Our target was the EthD protein of ethyl tert-butyl ether degradation, from an unclassified Microbacterium.

Target sequence: MSDTEVKGLLMVQMEVAPEDVAELDAWYWEEHIPERLACPGFLSARRFQMADGSPKFVALYELDGIGALETSEYRHVIENSTARTKAVGRMATITRVEYVELHDPAPQGEPAAP

Starting binder, a 64-residue minibinder: QTLPGYRIVSQRYFASKDGNLLMLQRLQDPDGSPDAFVIFQVPRDDNGRYRSSREFLVDLSELL

Structure prediction before any mutation:
């Protein structure tokens, strides 16, 4: 275990029906991203859509370390989600993955790189 | 699925607790177009081999 804190990344993918894209976007901007960025250790947030235009979206949160996901502040917002957040959860197919940054840049079985 | 003229300005690697790999690239157009991002998700199979996939993404972020 290193004394240096290793960066984390939280990836949340949401697929919604086309008619729900506007609410997903409004919720992210108006409530969800500000709520997450207020938690200690959440350094930045970016949102993306699949380039093919399908209503499948990815949010990436850069974390000061994976421990950002274990703070009392983060636990509080997860355990006290708003009605709007619960509604978004019902309209979306959600995939959530927690990542730790690697100091070794070349993984085994290297994928096709640009 | 290519970005002609763009060059990679950042390449970072991440692993999940299940050993799945994600590579995140940030690409810059020297002609001043907005940066682009590419995500490669590479889940590991039960034998530890990577099954590569590539996802091109459009940046929707307006936080400045």

The structures and binding effects described here may be plausible, but all of them were computed and none was measured.

In the first step, the mutations were L22K on the binder's second strand and D59E on its fourth. Together they were expected to reduce affinity greatly, so the baseline stayed as it was. Leu22 had packed against the target's Met11 and Tyr99, while Asp59 had paired with the target's Arg46 and rested on Phe48. The variant's model settled on no reliable placement, so there were no new contacts to compare. One likely problem is lysine's charge in a spot where leucine had met largely nonpolar neighbors; D59E at least kept its charge.

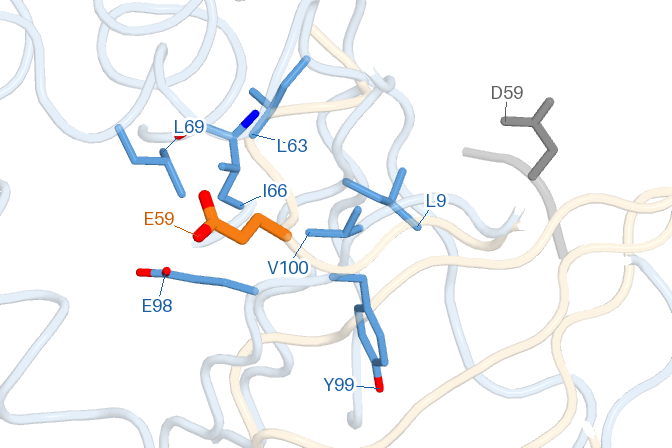
Close-up of D59E laid onto the earlier design's pose, with the old side chain gray, the new one orange and target residues, including Tyr99 and Val100, blue. Throughout, dashed lines are the polar contacts of just the one model drawn; some don't hold up in repeat predictions, and the text doesn't count them.

The next step combined S16R, L21V, L22W and F56H. It was a far poorer predicted binder, and the baseline was kept. In the baseline, Ser16 and Leu22 both touched the target's Tyr99, Leu22 also reached Met11, Leu21 lay on Pro107, and the backbone of Phe56 hydrogen-bonded with Ala51. Again no dependable pose emerged. Arginine and tryptophan are much larger than the serine and leucine they replaced, so crowding around Tyr99 is a reasonable suspicion, though the four changes can't be separated.

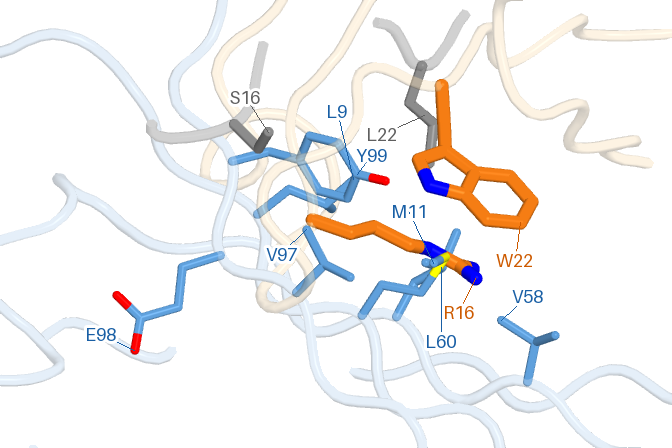
Close-up of S16R and L22W laid onto the earlier design's pose, near the target's Met11, Glu98 and Tyr99.

Then came T2D, Y50H, L57V and V58L. Predicted affinity was essentially unchanged, and the baseline remained in place. Residue 2, in a loop, met nothing steadily before or after. His50 lost the loop contacts Tyr50 had made with the target's Pro107 and Gln108. On the fourth strand, Val57 still packed on Phe48 and Met50 and added Gln49, while Leu58 kept its backbone hydrogen bond with Gln49 and its contact with Ala51. Swapping one nonpolar side chain for another probably preserved the character of that strand.

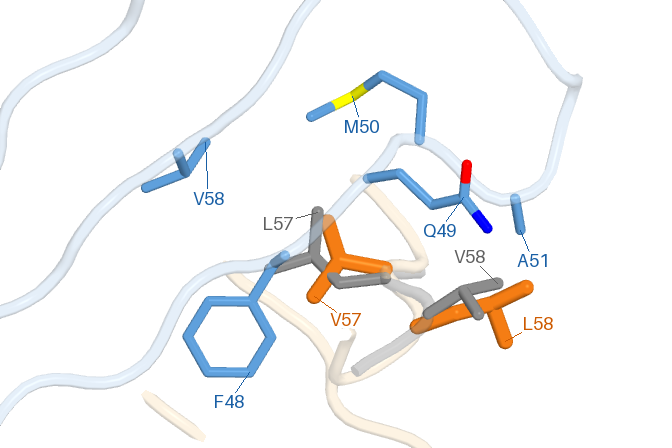
Close-up of L57V and V58L beside the target's Phe48, Gln49, Met50 and Ala51.

The following step brought Y13V, L22F, L57M and S61I. The modelled interface deteriorated severely, and the baseline was not replaced. Tyr13, on the first strand, had packed on the target's Leu102, Pro105 and Pro107, with a backbone hydrogen bond to Leu102. Ser61's side chain had hydrogen-bonded to the backbone of Arg47. None of the new side chains had a trustworthy placement. Valine is far smaller than tyrosine and has no ring, which may have cost contact with that proline-rich patch, but the combination hides each mutation's share.

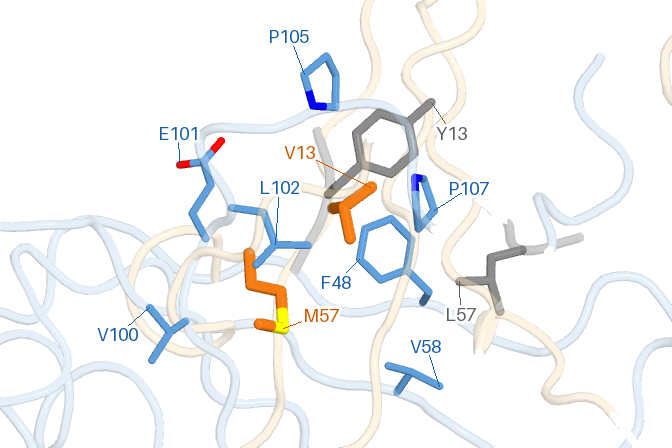
Close-up of Y13V and L57M laid onto the earlier design's pose, near the target's Phe48, Leu102, Pro105 and Pro107.

With A15M, D59T and S61L, the design was predicted to bind more tightly, and all three mutations entered the baseline. Met15, on the first strand, kept Ala15's backbone hydrogen bond with the target's Val100 and its packing on Leu102. Thr59 gave up the salt bridge with Arg46; its backbone now bonded with Ala51. Leu61 exchanged serine's hydrogen bond to Arg47 for a backbone bond with Gln49 and packing on Ala51. The added nonpolar surface may have outweighed the lost charge pair, but no single mutation can claim the gain.

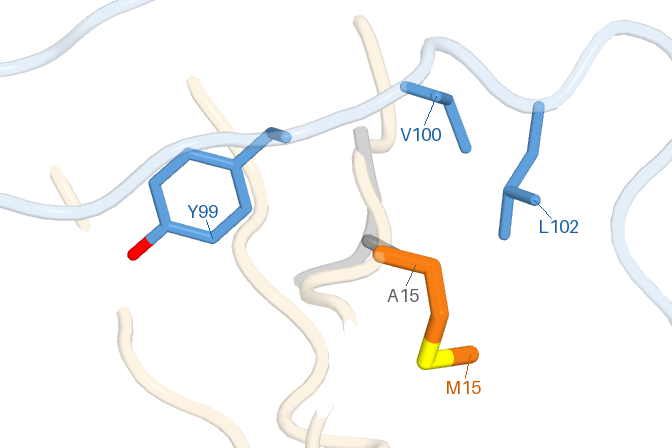
Close-up of A15M beside the target's Tyr99, Val100 and Leu102.

On that new baseline, the mutations were L22E, F40H and E62N. This variant was predicted to bind much more weakly, so it was set aside. Leu22 still lay against the target's Met11 and Tyr99, Phe40 on the third strand touched Pro114, and Glu62 formed a salt bridge with Arg46 while packing on Phe48. The model offered no firm replacement for any of these. Asparagine carries no charge, so it could not have restored the pairing with Arg46, one plausible part of the loss.

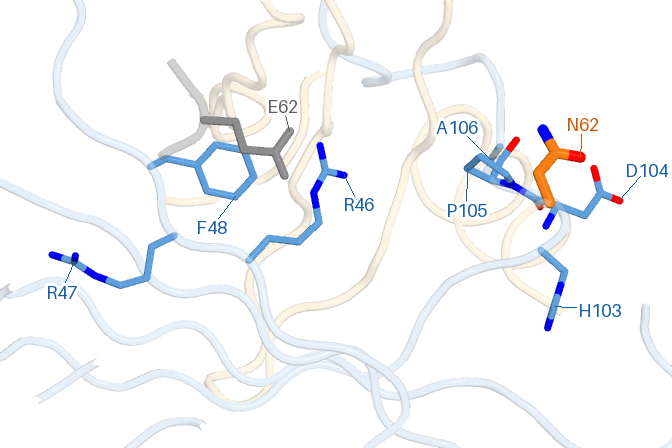
Close-up of E62N laid onto the earlier design's pose, near the target's Arg46, Arg47 and Phe48.

L3A, M23K, F37I and V42K were tried next. The set was expected to reduce affinity, and the baseline held. Residue 3 had no steady contact either way. Lys23, on the second strand, gained a salt bridge with the target's Glu110, and Lys42 stayed on Pro111 as Val42 had. Ile37, on the third strand, kept Phe48 but lost Arg46. Losing the aromatic ring there may have mattered more than the new charge pair, although the step doesn't isolate it.

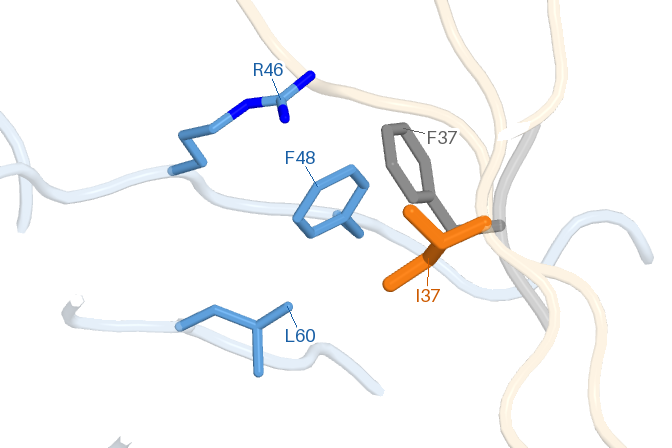
Close-up of F37I beside the target's Arg46, Phe48 and Leu60.

Two first-strand mutations followed, R12K and S16I. The result was a much poorer predicted binder, leaving the baseline untouched. Arg12 had bridged two acidic target residues, Glu62 and Glu101, and Ser16 had sat against Tyr99. With the mutations, the binder had no well-defined position. Lysine keeps the positive charge, so charge alone doesn't explain the drop; the bulkier isoleucine against Tyr99 may have contributed.

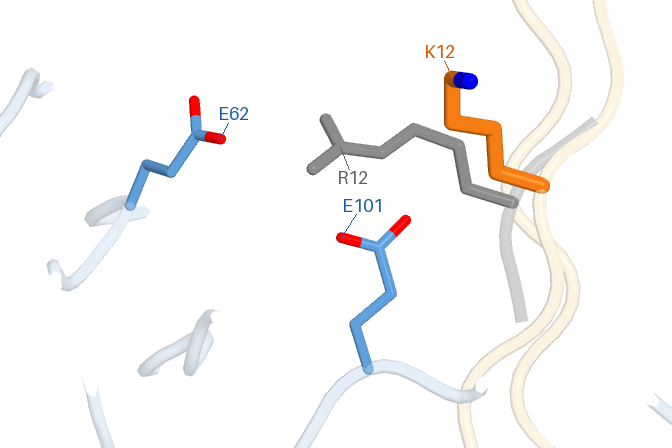
Close-up of R12K laid onto the earlier design's pose, near the target's Glu62 and Glu101.

The next pair was Y13W and S52N. Here the modelled interface improved, and both mutations were carried forward. Tyr13 had packed on the target's Leu102, Pro105 and Glu110 and hydrogen-bonded to Glu110. Trp13 gave up that bond, kept the backbone pairing with Leu102, and packed on Leu102 and Ala106. Residue 52, in a loop, went from grazing Pro111 and Ala112 to no steady contact. Tryptophan's large, mostly nonpolar ring system probably suits this patch, which would make it the likelier source of the gain.

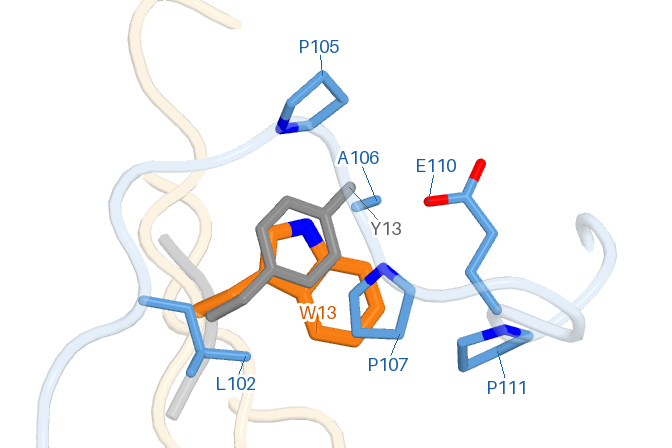
Close-up of Y13W beside the target's Leu102, Pro105, Ala106 and Glu110.

Another step introduced F14D, L57I and L63I. It was expected to reduce affinity drastically, and the baseline did not move. Phe14, on the first strand, had packed across the target's Leu9, Tyr99, Val100 and Glu101. Leu57 had made a backbone hydrogen bond with Ala51 and packed on it, and Leu63 had only grazed Trp29 and Ala45. No reliable pose survived. Aspartate replaces a broad nonpolar ring with a small negative charge, and Glu101 is negative too, so F14D is a strong suspect, not a proven one.

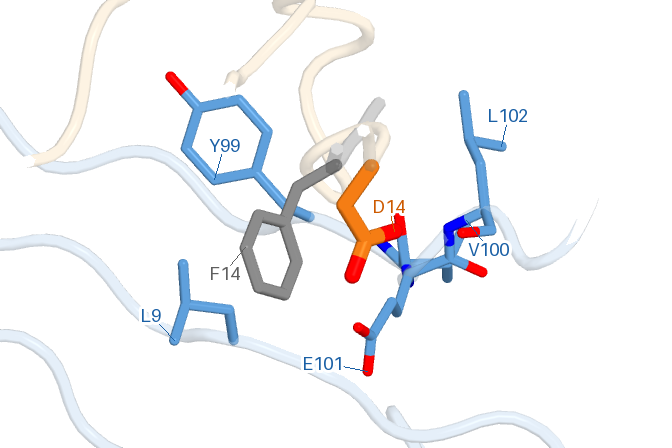
Close-up of F14D laid onto the earlier design's pose, near the target's Leu9, Tyr99, Val100 and Glu101.

F37W, T59N and E62D came together next. The variant was a poorer predicted binder, and the baseline stayed. Trp37 packed on the target's Arg46 as well as Phe48, which Phe37 had already touched. Asp62 moved from a light touch to packing on Trp29. Against that, Asn59 lost threonine's backbone hydrogen bond with Gln49, and the binder's Val58 lost its contact with Met50. Those fourth-strand losses may have outweighed the added contacts.

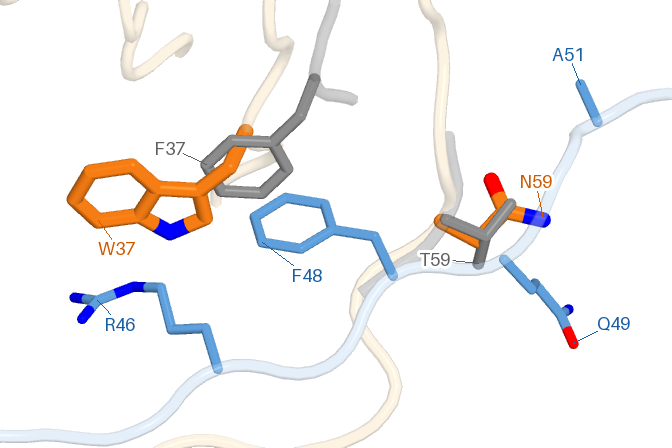
Close-up of T59N and F37W beside the target's Arg46, Phe48, Gln49 and Ala51.

The mutations F14I and L21M were then paired. Predicted binding weakened greatly, and neither was kept. The binder took up a different pose: Ile14 left Phe14's site at the target's Leu9, Tyr99, Val100 and Glu101 and only skimmed Leu37, Leu43 and Ser44, while Met21 swapped Pro107 for Pro34 and Leu37. Isoleucine is nonpolar but lacks phenylalanine's ring, so an aromatic side chain may be needed to hold the original placement.

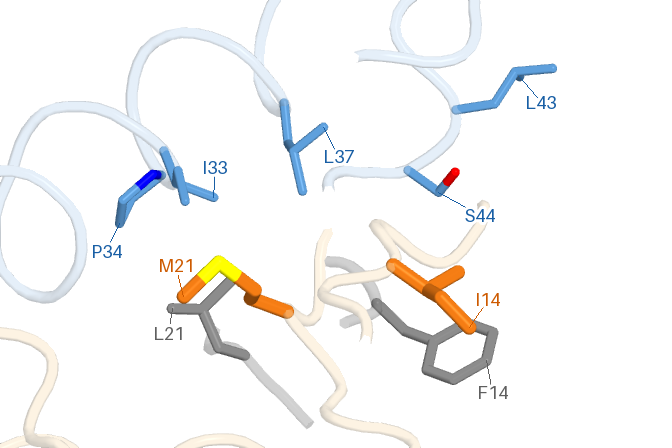
Close-up of F14I and L21M in the new pose with the old binder laid over it, near the target's Pro34, Leu37, Leu43 and Ser44.

A further step joined F14M, S16T, L22F and V42H. It was predicted to bind far more weakly, so the baseline continued unchanged. Three of the four positions had touched the target's Tyr99; only Val42 had made no steady contact. The model again found no convincing arrangement. Methionine is nonpolar and fairly large but not aromatic, which fits the idea that residue 14 needs a ring, though S16T and L22F disturbed the same neighborhood.

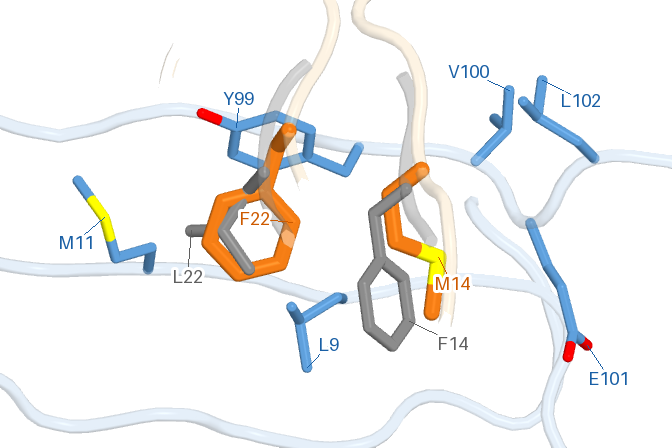
Close-up of F14M and L22F near the target's Leu9, Met11, Tyr99 and Val100.

On the fourth strand, V58T, T59I and E62V were introduced together. The modelled interface deteriorated, and the earlier design remained the baseline. Thr58 lost valine's packing on the target's Phe48, Gln49 and Met50. Ile59 exchanged a backbone bond with Gln49 for packing on Met50, and Val62 gained a backbone bond with Gln49 and contact with Ala51. The pose shifted as well, bringing the binder's Arg26 near the target's like-charged Arg46. Threonine's polarity at 58 may suit these neighbors less well than valine.

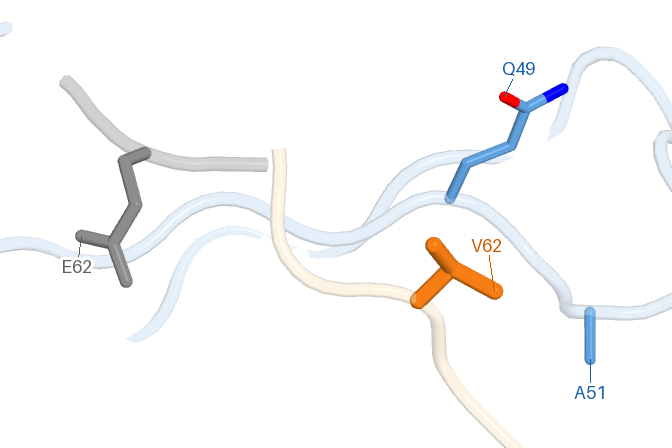
Close-up of E62V in the new pose with the old binder laid over it, near the target's Gln49 and Ala51.

The step after that combined F37Y, E55M, V58L and L61W. It proved a better predicted binder, and all four mutations joined the baseline. Tyr37 kept Phe48, packed on the target's Arg46 and hydrogen-bonded to it. Residue 55 had no steady contact before or after. Leu58 held on to Met50 alone, and Trp61 moved from Arg47, Gln49 and Phe57 to Ala51, with its backbone bonded to Gln49. Glu62 also packed on Arg46. Tyrosine offers both a ring and a polar hydroxyl, a plausible advantage beside arginine, though the gain belongs to the set.

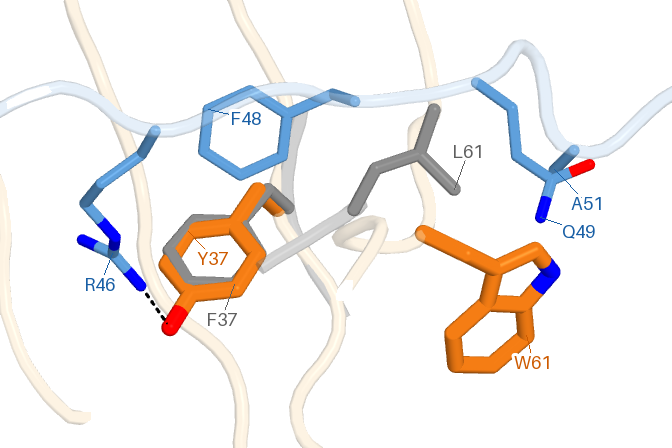
Close-up of L61W and F37Y in the new pose with the old binder laid over it, near the target's Arg46, Phe48, Gln49 and Ala51.

Next were W13L, M15I, I39S and E62D. The combination was expected to reduce affinity severely, and the baseline was retained. Leu13 and Ile15 kept their backbone bonds with the target's Leu102 and Val100, but lost packing on Ala106 and Pro107 respectively. Ser39 lost Met11 and Leu60, and Asp62 lost both the salt bridge with Arg46 and the packing on Phe48. The pose shifted too. Small, polar serine is a poor substitute for isoleucine between nonpolar residues, one likely factor among several.

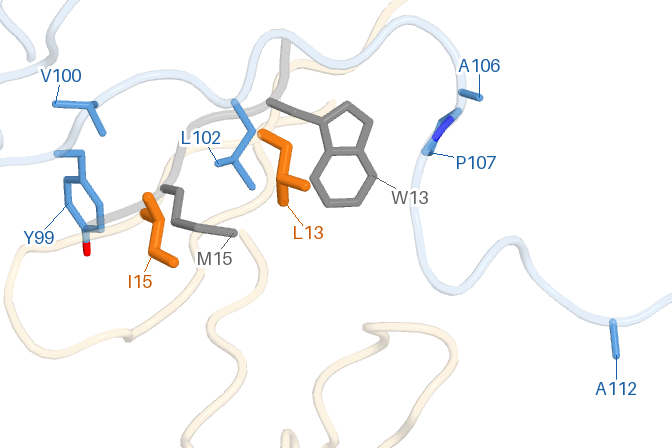
Close-up of M15I and W13L beside the target's Val100, Leu102, Ala106 and Pro107.

The chain's end was changed with E62Y and L64Q. This version was predicted to bind more weakly, and the baseline stood. Tyr62 still packed on the target's Arg46 and Phe48, but the salt bridge with Arg46 was gone, and the binder's Arg12 now lay close to that same positive residue. Residue 64 had no steady contact in either design. Losing glutamate's negative charge beside Arg46 is the likeliest reason.

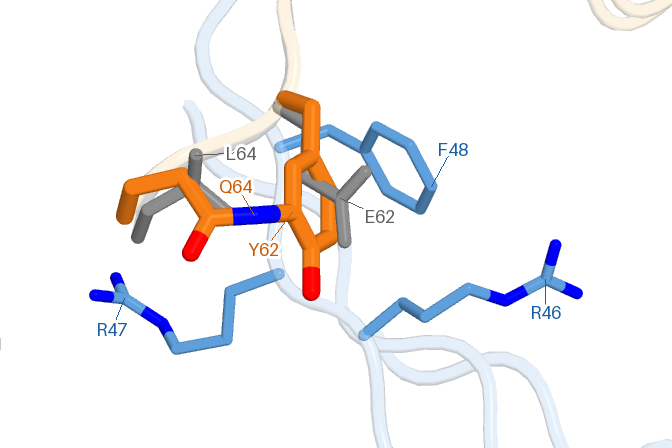
Close-up of E62Y and L64Q beside the target's Arg46, Arg47 and Phe48.

M23R was then added to the same two mutations, E62Y and L64Q. The three together made a far poorer predicted binder, and the baseline was unaltered. Arg23 formed a salt bridge with the target's Glu110, where Met23 had made no steady contact. Tyr62 packed on Ser44 and Arg46, losing Phe48 and the charge pair, and Gln64 brushed Leu43 and Ser44. Since the pair without M23R had fared less badly, the arginine appears harmful in this setting; its new salt bridge doesn't explain why.

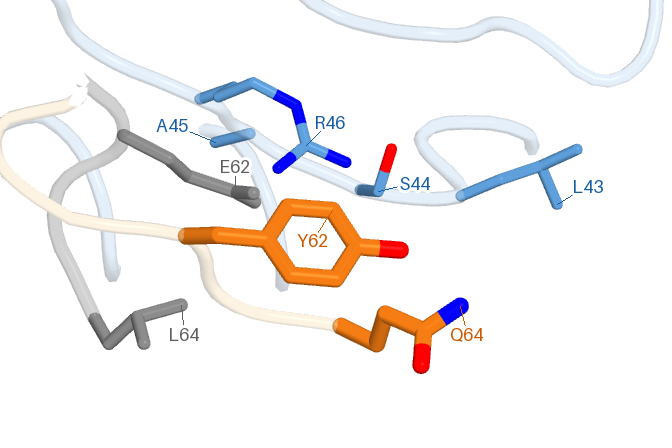
Close-up of E62Y and L64Q in the new pose with the old binder laid over it, near the target's Leu43, Ser44 and Arg46.

Finally, L27M was paired with E62Y. Affinity was expected to fall sharply, and the baseline kept its place. Residue 27, on the second strand, had no steady contact before or after. Tyr62 packed on the target's Arg46 but lost Phe48 and the salt bridge, and after a shift in pose the binder's Tyr37 no longer packed on Arg46. The missing negative charge at 62 again offers a reasonable, partial explanation.

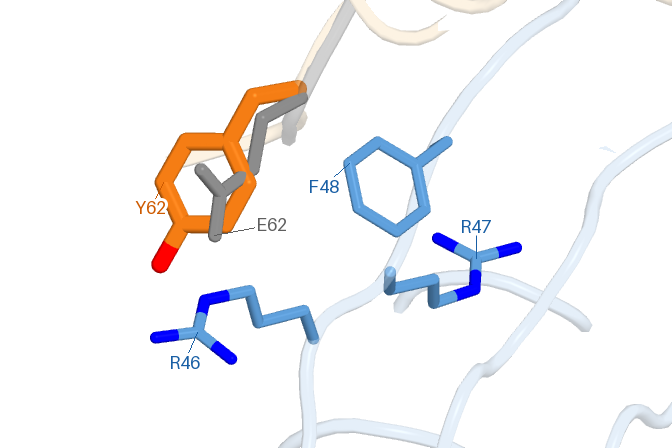
Close-up of E62Y beside the target's Arg46, Arg47 and Phe48.

The overall best was therefore the baseline set by F37Y, E55M, V58L and L61W, on top of A15M, D59T, Y13W and S52N. It was predicted to bind far more tightly than the starting design.

Final binder: QTLPGYRIVSQRWFMSKDGNLLMLQRLQDPDGSPDAYVIFQVPRDDNGRYRNSRMFLLTLWELL

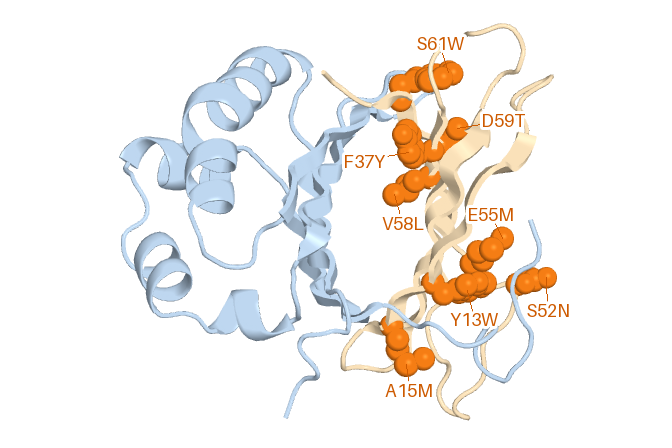
The whole final complex, with the target pale blue, the binder pale orange and the side chains that differ from the start shown as orange spheres.

What, then, does this target seem to want? The predictions favor a first strand whose backbone pairs with the target's Val100 and Leu102. Along it, they favor a large aromatic at 13, phenylalanine at 14, methionine at 15 and small serine at 16, with Arg12 facing Glu62 and Glu101. Every replacement tried at 14 or 16 came in a heavily losing set, as did R12K, though always with other mutations.

On the second strand, leucine at 22 is the safest choice: charged and bulkier aromatic replacements all appeared in sharply weakened designs. Position 39 seems to want a nonpolar side chain against Met11 and Leu60. At 37, tyrosine looks best beside Arg46 and Phe48; isoleucine and tryptophan both sat in losing sets.

The fourth strand pairs with the target's stretch around Gln49 and Ala51. There the predictions favor leucine at 58, threonine at 59 and a large nonpolar residue, leucine or tryptophan, at 61. Glutamate at 62 should stay opposite Arg46: asparagine, aspartate, valine and tyrosine all accompanied losses. Finally, a new salt bridge is no guarantee of a gain. Lysine and arginine at 23 both reached Glu110, yet neither design improved.